The target is an acyl carrier protein from Nocardia, possibly one domain of a longer chain. The binder is a nanobody that meets a largely helical face of it with three loops, CDR1, CDR2 and CDR3. Residues are numbered sequentially along each chain, without an antibody scheme.

Target sequence: MTHNRIHTSSEVTDTVLRMFGTELDTEVRPHDAISDLSAIDSVKLMRLVTDLEDHYRISLDDDAVFTVTTVGDLIDLVSTTLDSQP

Starting nanobody: QVQLVESGGGSVQPGESLRLSCQASGRNFGVYRMAWYRQAPGKQRELVARISWKGKPKYGDSAWGRFTISRDNTRNTVYLQMTSLNVEDTAVYYCNGRELGLSGPSDSSNYWGRGTQVTVSS

In silico complex, binder last:
Amino acid sequence: MTHNRIHTSSEVTDTVLRMFGTELDTEVRPHDAISDLSAIDSVKLMRLVTDLEDHYRISLDDDAVFTVTTVGDLIDLVSTTLDSQP
Amino acid sequence: QVQLVESGGGSVQPGESLRLSCQASGRNFGVYRMAWYRQAPGKQRELVARISWKGKPKYGDSAWGRFTISRDNTRNTVYLQMTSLNVEDTAVYYCNGRELGLSGPSDSSNYWGRGTQVTVSS
């Protein structure tokens, strides 16, 4: 899997939704509030964030992660972080 | 849920140093963003420093260059090393912990210690 060139907004969306869905054993949509997802807790969210950072070889801004409220917000953070890499 | 207990406050003269400690009890210290705030009499509480779960520090304007925040996850402790203290640093210093991912309107994921007094006077 290449991590250095092509990450479309659609690909990021699909990846984030799949990782959340797998972790929580449920369908997840971008407008879902993370705090409202059943079975979510801080340890699972930390794992999801860490897995996304490893998958894309990026470092998400820690303060931005704490302000994320929806799954779509996290998708946007990942996309923005990828776009700002040299 | 976590309980936070500060220590290390006291009275010192201008130019001296103090190290504050905050001991957390409870589970999953590693998912917490930890911070030090302070409140002087008659002033609003202000951020002094915070440190992410990955150990990345950020500093408020009053702390720049003089204070260092750190954490030891094996001891469930966060520290504030204060140097070059001056009379404007006199305040109650509070430890704060915030759990990742629970940013609802309630503050059930936001925990505060009772504070430790720091007094700087000649």

The site has a hydrophobic patch (target Leu45, Met46, Val65 and Phe66), bordered by Ser42 and the acidic Glu53, Asp62 and Asp63. All structures and binding effects here come from a model's scoring of the interface, not from experiment. Every mutation is in the binder, and each mutant is compared with the parent sequence, the best design up to that point.

What happens with Glu99Asp, Gly101Thr and Leu102Asn in CDR3? Predicted affinity decreases sharply, and no reliable binding mode emerges. Glu99 hydrogen-bonded to target Ser42, while the other two only grazed the surface. The shorter aspartate may not reach, but any of the three could be responsible.

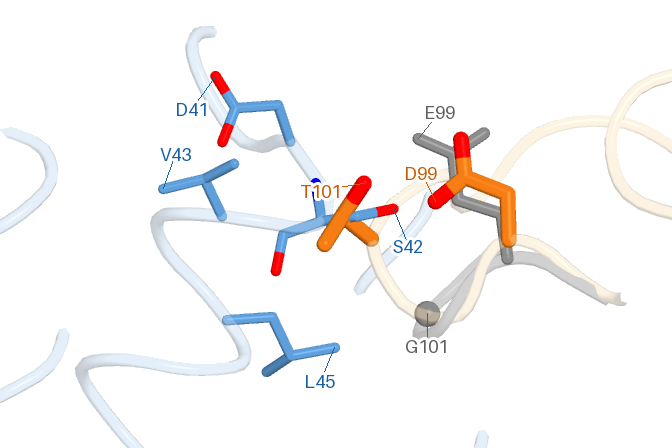
Gly101Thr and Glu99Asp overlaid on the parent pose near target Ser42 and Leu45, with old side chains gray, new ones orange and target residues blue. Only one of the repeated predictions is pictured each time, with dashes for its possible hydrogen bonds; the text goes by what most predictions agree on, which may be fewer bonds.

How do Ser52Asn in CDR2 and Arg98Met and Glu99Gln in CDR3 fare? This mutant is superior by the score and becomes the parent sequence. Positions 52 and 99 give up hydrogen bonds but still rest against target Asp62 and Ser42. Met98 lies on target Phe66 as arginine did, and an uncharged side chain plausibly suits that ring better. Binder Trp53 also gains contact with target Thr50 and a hydrogen bond to Glu53.

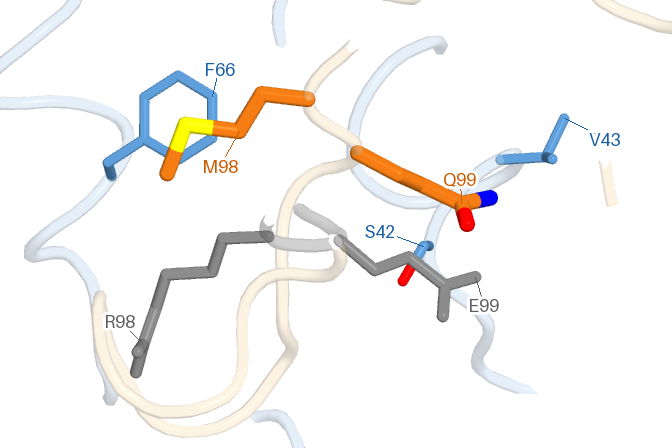
Glu99Gln and Arg98Met beside target Ser42, Val43 and Phe66.

What if the reversion Asn52Ser joins Leu100Phe and Ser103Ala in CDR3? Predicted affinity decreases. Ser52 recovers its hydrogen bond to target Asp62, Phe100 covers the same hydrophobic patch as leucine, and position 103 stays peripheral. However, the pose shifts, and binder Trp53 loses target Thr50, Glu53 and Asp62. The larger ring may be nudging the binder aside.

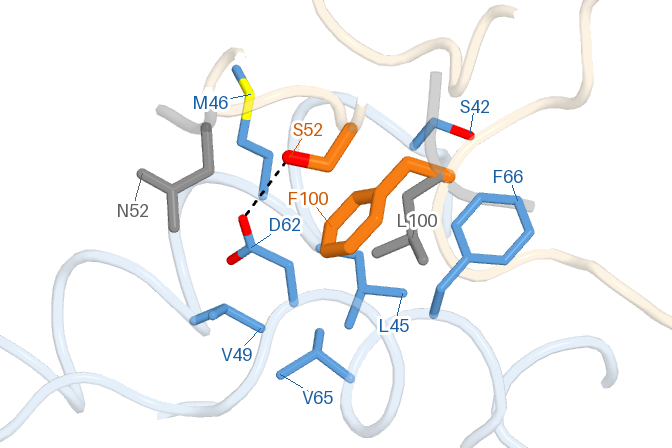
Leu100Phe and Asn52Ser with target Leu45, Met46, Asp62 and Phe66.

Where do Arg33Asn in CDR1, Lys54Leu in CDR2 and Gly101Arg lead? The mutant is far inferior by the score and cannot be placed with confidence. Binder Arg33 formed salt bridges with target Asp62 and Asp63, and binder Lys54 with target Asp54. Neutral replacements cannot make these pairs, a likely cost.

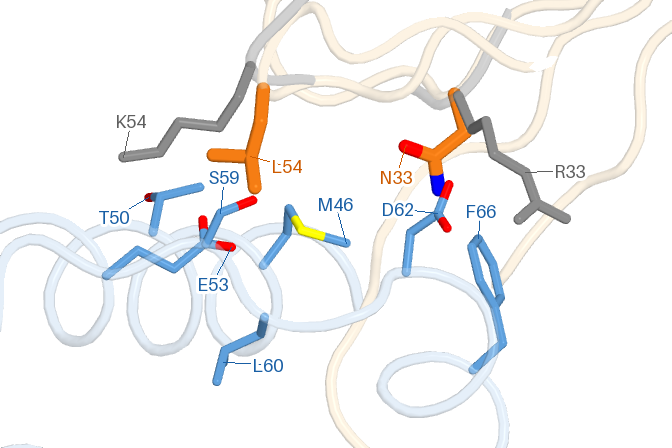
Lys54Leu and Arg33Asn overlaid on the parent pose near target Glu53, Asp62 and Phe66.

What about three aromatic replacements, Arg50Tyr and Trp53Phe in CDR2 with Leu100Tyr? Predicted affinity decreases steeply, leaving the pose uncertain. Tyr50 lacks the charge that paired arginine with target Asp62 and Asp63, and Phe53 lacks the ring NH that can donate a hydrogen bond to target Glu53. Tyr100 also brings a hydroxyl toward a nonpolar patch.

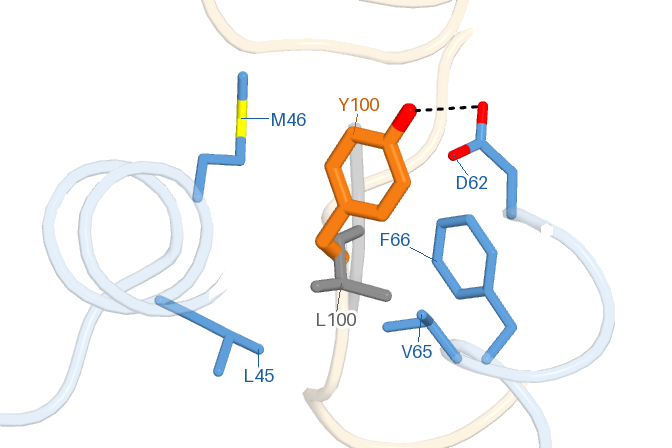
Leu100Tyr among target Leu45, Met46, Val65 and Phe66.

How does the combination of Arg33Lys, Asn52Asp and Leu102Ile compare? By the score it is much inferior, with no dependable pose. Lysine keeps the charge but lacks the broad guanidinium suited to bridging two target aspartates, and Asp52 would put a negative charge beside target Asp62. Isoleucine reshapes a side chain that, in this parent, lies against target Ser35, Ile40, Asp41 and Leu45.

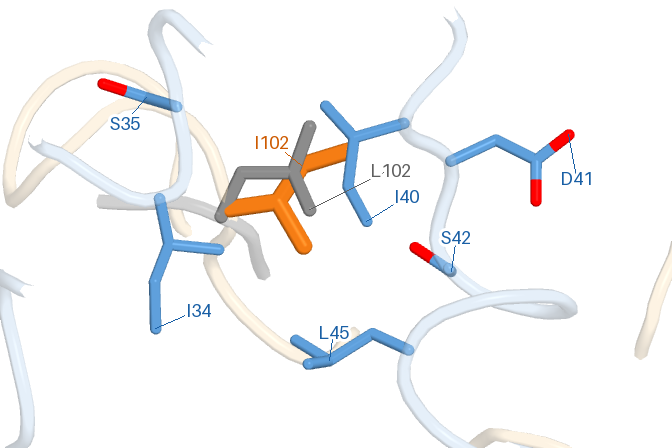
Leu102Ile near target Ser35, Ile40, Asp41 and Leu45.

What follows from Asn28Leu in CDR1, Lys54Tyr and Pro105Ile in CDR3? There is a large decrease in predicted affinity, and the model finds no convincing complex. Asn28 touched target Val43, which leucine might be expected to suit. But tyrosine forfeits the salt bridge to target Asp54, and removing Pro105, only lightly in contact, may loosen the loop.

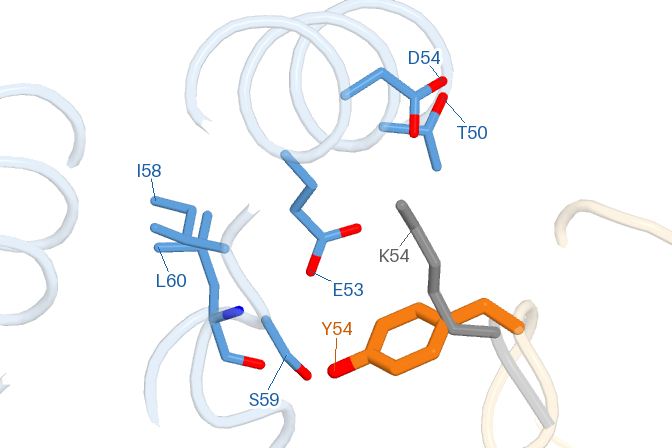
Lys54Tyr overlaid on the parent pose near target Glu53 and Asp54.

And Gly101Ser, Leu102Arg and Ser103Gly, three neighbors in CDR3? This mutant is inferior by the score. Positions 101 and 103 remain marginal, but Arg102 keeps only target Ile40 of leucine's partners, suggesting that a compact nonpolar side chain fits better there. Binder Trp53 also slips away from target Thr50 and Glu53.

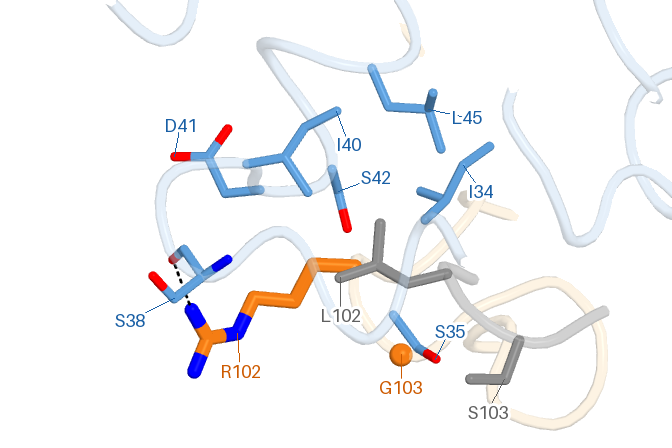
Leu102Arg and Ser103Gly near target Ser35, Ile40, Asp41 and Leu45.

What do Leu100Ile and Ser108Val, both in CDR3, do? Predicted affinity increases greatly, and this mutant becomes the parent sequence. Ile100 keeps the backbone hydrogen bond to target Ser42 and the whole hydrophobic patch, and now packs against Ser42 too. Val108 meets target Phe66 as serine did, but with nonpolar methyl groups. Binder Leu102 additionally reaches target Ile34, and Pro105 settles on Thr67. A snugger hydrophobic fit is the likely reason, though the two mutations cannot be credited separately.

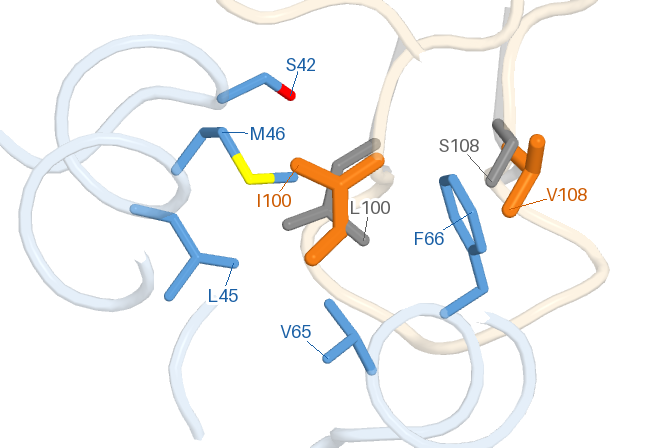
Leu100Ile and Ser108Val against target Ser42, Leu45, Met46, Val65 and Phe66.

How does the new parent respond to Gly101Thr and Val108Met? Its predicted affinity decreases sharply. Thr101 still only skims target Ser42 and Leu45, Met108 still lies on Phe66, and binder Leu102 loses target Ile34. These small changes do not explain so large a drop, although the loop may need glycine's backbone freedom.

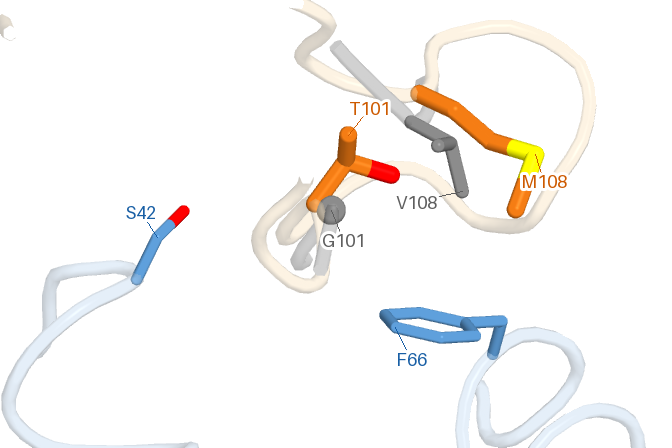
Gly101Thr and Val108Met near target Ser42 and Phe66.

What comes of pairing Arg33Glu with Leu102Ala? The pair is far inferior by the score and yields no trustworthy pose. Glutamate would face target Asp62 and Asp63 with a like charge, where arginine made salt bridges. Alanine is probably too short to fill leucine's place against target Ile34, Ile40 and Leu45.

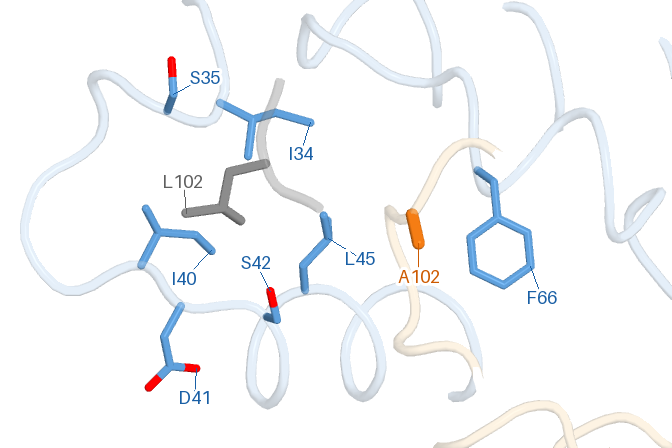
Leu102Ala overlaid on the parent pose near target Ile34, Ile40 and Leu45.

What if CDR3 takes on rings, with Met98Tyr, Ser103His and Gly104Trp? Predicted affinity decreases heavily, and the binder's placement is unresolved. Met98 lay on target Phe66, while Ser103 and Gly104 just brushed the surface, the glycine along target Phe66 to Thr69. Light contact need not mean spare room, and the rings may crowd this edge.

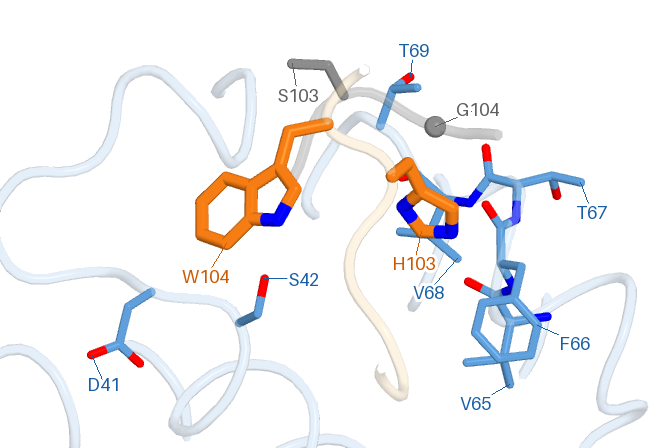
Gly104Trp and Ser103His overlaid on the parent pose near target Phe66, Thr67, Val68 and Thr69.

What is the effect of Arg33Glu together with Met98Glu? The score rates this mutant far inferior, and no credible pose remains. Both original side chains touched target Phe66, and Arg33 also paired with Asp62 and Asp63. Two carboxylates are probably a poor match for an aromatic ring flanked by acids.

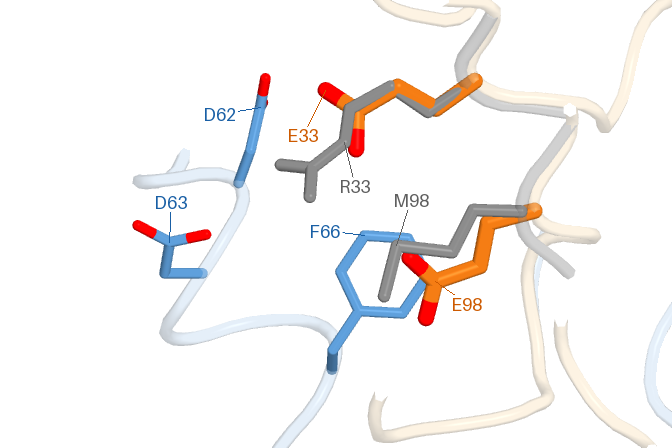
Arg33Glu and Met98Glu overlaid on the parent pose near target Asp62, Asp63 and Phe66.

How do the polar replacements Gln99Ser, Leu102Thr and Pro105Asn perform? Predicted affinity decreases by a wide margin. Ser99 hardly reaches target Ser42, and Asn105 leaves Thr67. Thr102 gains a backbone hydrogen bond with target Ser35 but loses Ile34 and Leu45. The new bond apparently cannot make up for the lost packing.

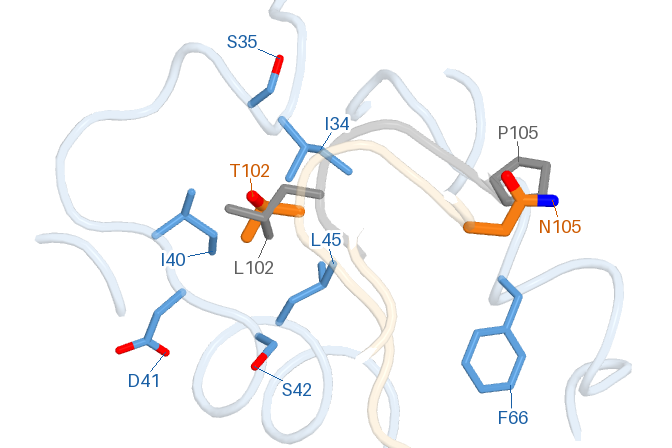
Leu102Thr and Pro105Asn near target Ile34, Ser35, Leu45 and Phe66.

What happens when Lys56Arg in CDR2 accompanies Pro105Leu? The result is much inferior by the score. Arg56 makes a hydrogen bond to target Ser59, which lysine scarcely touched, but Leu105 leaves target Thr67 and drifts toward Ser35, Ile40 and Asp41. Binder Arg33 loses its salt bridge to target Asp62, and Trp53 its hydrogen bond to Glu53. Proline may have been holding CDR3 in a useful shape.

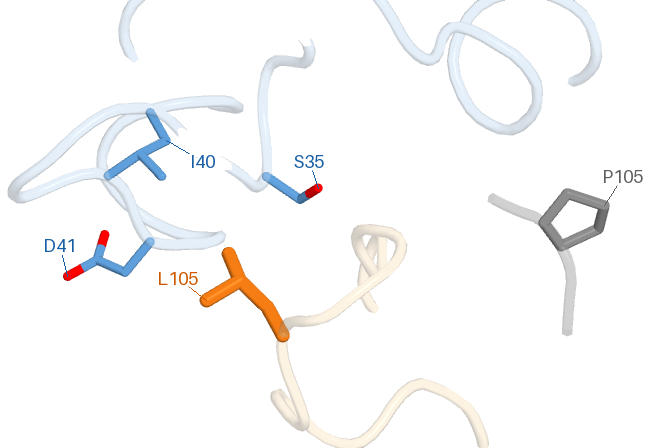
Pro105Leu, with the parent overlaid on the new pose, near target Ser35, Ile40 and Asp41.

And if Lys56Arg comes with Lys54Tyr and Pro105Ser instead? A steep decrease in predicted affinity follows, without a reliable pose. Whatever arginine offers near target Ser59, this mutant gives up both the lysine that paired with target Asp54 and the proline that rested on Thr67.

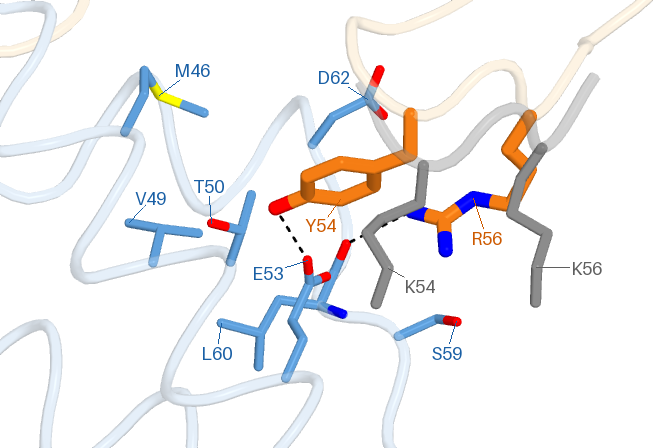
Lys54Tyr and Lys56Arg near target Glu53, Ser59 and Asp62.

Where do Lys54Glu and Val108Phe leave the design? It is far inferior by the score, with its binding mode in doubt. Glutamate would turn the salt bridge with target Asp54 into repulsion, and phenylalanine may be too bulky for valine's place on target Phe66.

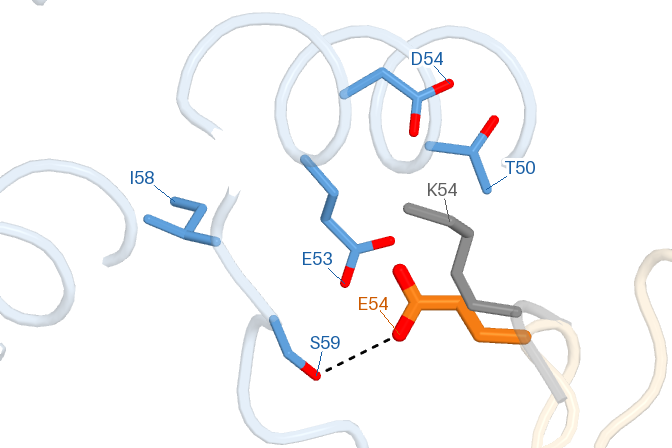
Lys54Glu near target Glu53 and Asp54.

What about Trp53Tyr, Met98Arg and Ile100Ser? Predicted affinity decreases drastically, and no pose is convincing. Trp53 spanned target Met46, Thr50, Asp62, Val65 and Phe66, more than tyrosine is likely to cover. Serine removes most of Ile100's hydrophobic surface, and Arg98 returns a charge to the side of target Phe66.

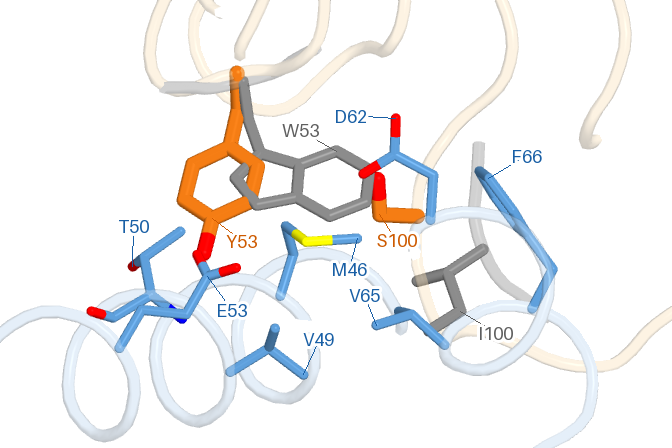
Trp53Tyr and Ile100Ser overlaid on the parent pose near target Met46, Val65 and Phe66.

The best design overall carries Ser52Asn, Arg98Met, Glu99Gln, Leu100Ile and Ser108Val. It is far superior to the start by the score, and its interface is predicted with confidence.

Final nanobody: QVQLVESGGGSVQPGESLRLSCQASGRNFGVYRMAWYRQAPGKQRELVARINWKGKPKYGDSAWGRFTISRDNTRNTVYLQMTSLNVEDTAVYYCNGMQIGLSGPSDVSNYWGRGTQVTVSS

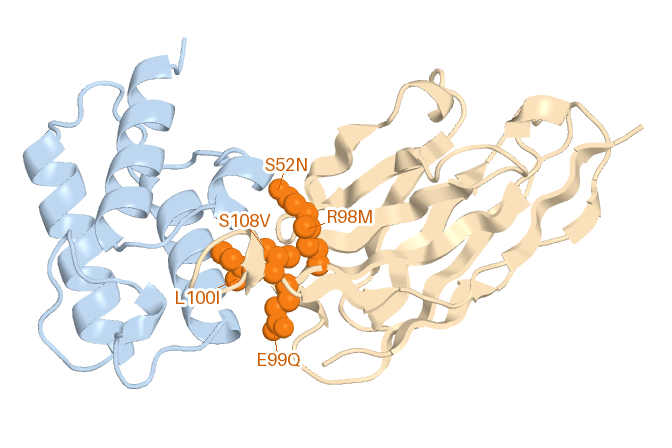
The final complex, with the target pale blue, the binder pale orange and side chains that differ from the start as orange spheres.

What, then, does this target want? Since mutations always came in groups, each preference is an inference. The predictions favor covering target Leu45, Met46, Val65 and Phe66 with the binder's broad Trp53 and branched Ile100, with Met98 and a small nonpolar Val108 also against Phe66, and Leu102 extending toward Ile34 and Ile40. Around this core they favor positive charge: binder Arg33 and Arg50 facing the target's Asp62 and Asp63 pair, and binder Lys54 facing target Asp54. Neutral amides suit binder positions 52 and 99, while Gly101 and Pro105 seem worth keeping for loop shape. The predictions argue against acids opposite the target's acids, added rings in CDR3, and giving up hydrophobic packing for a single hydrogen bond.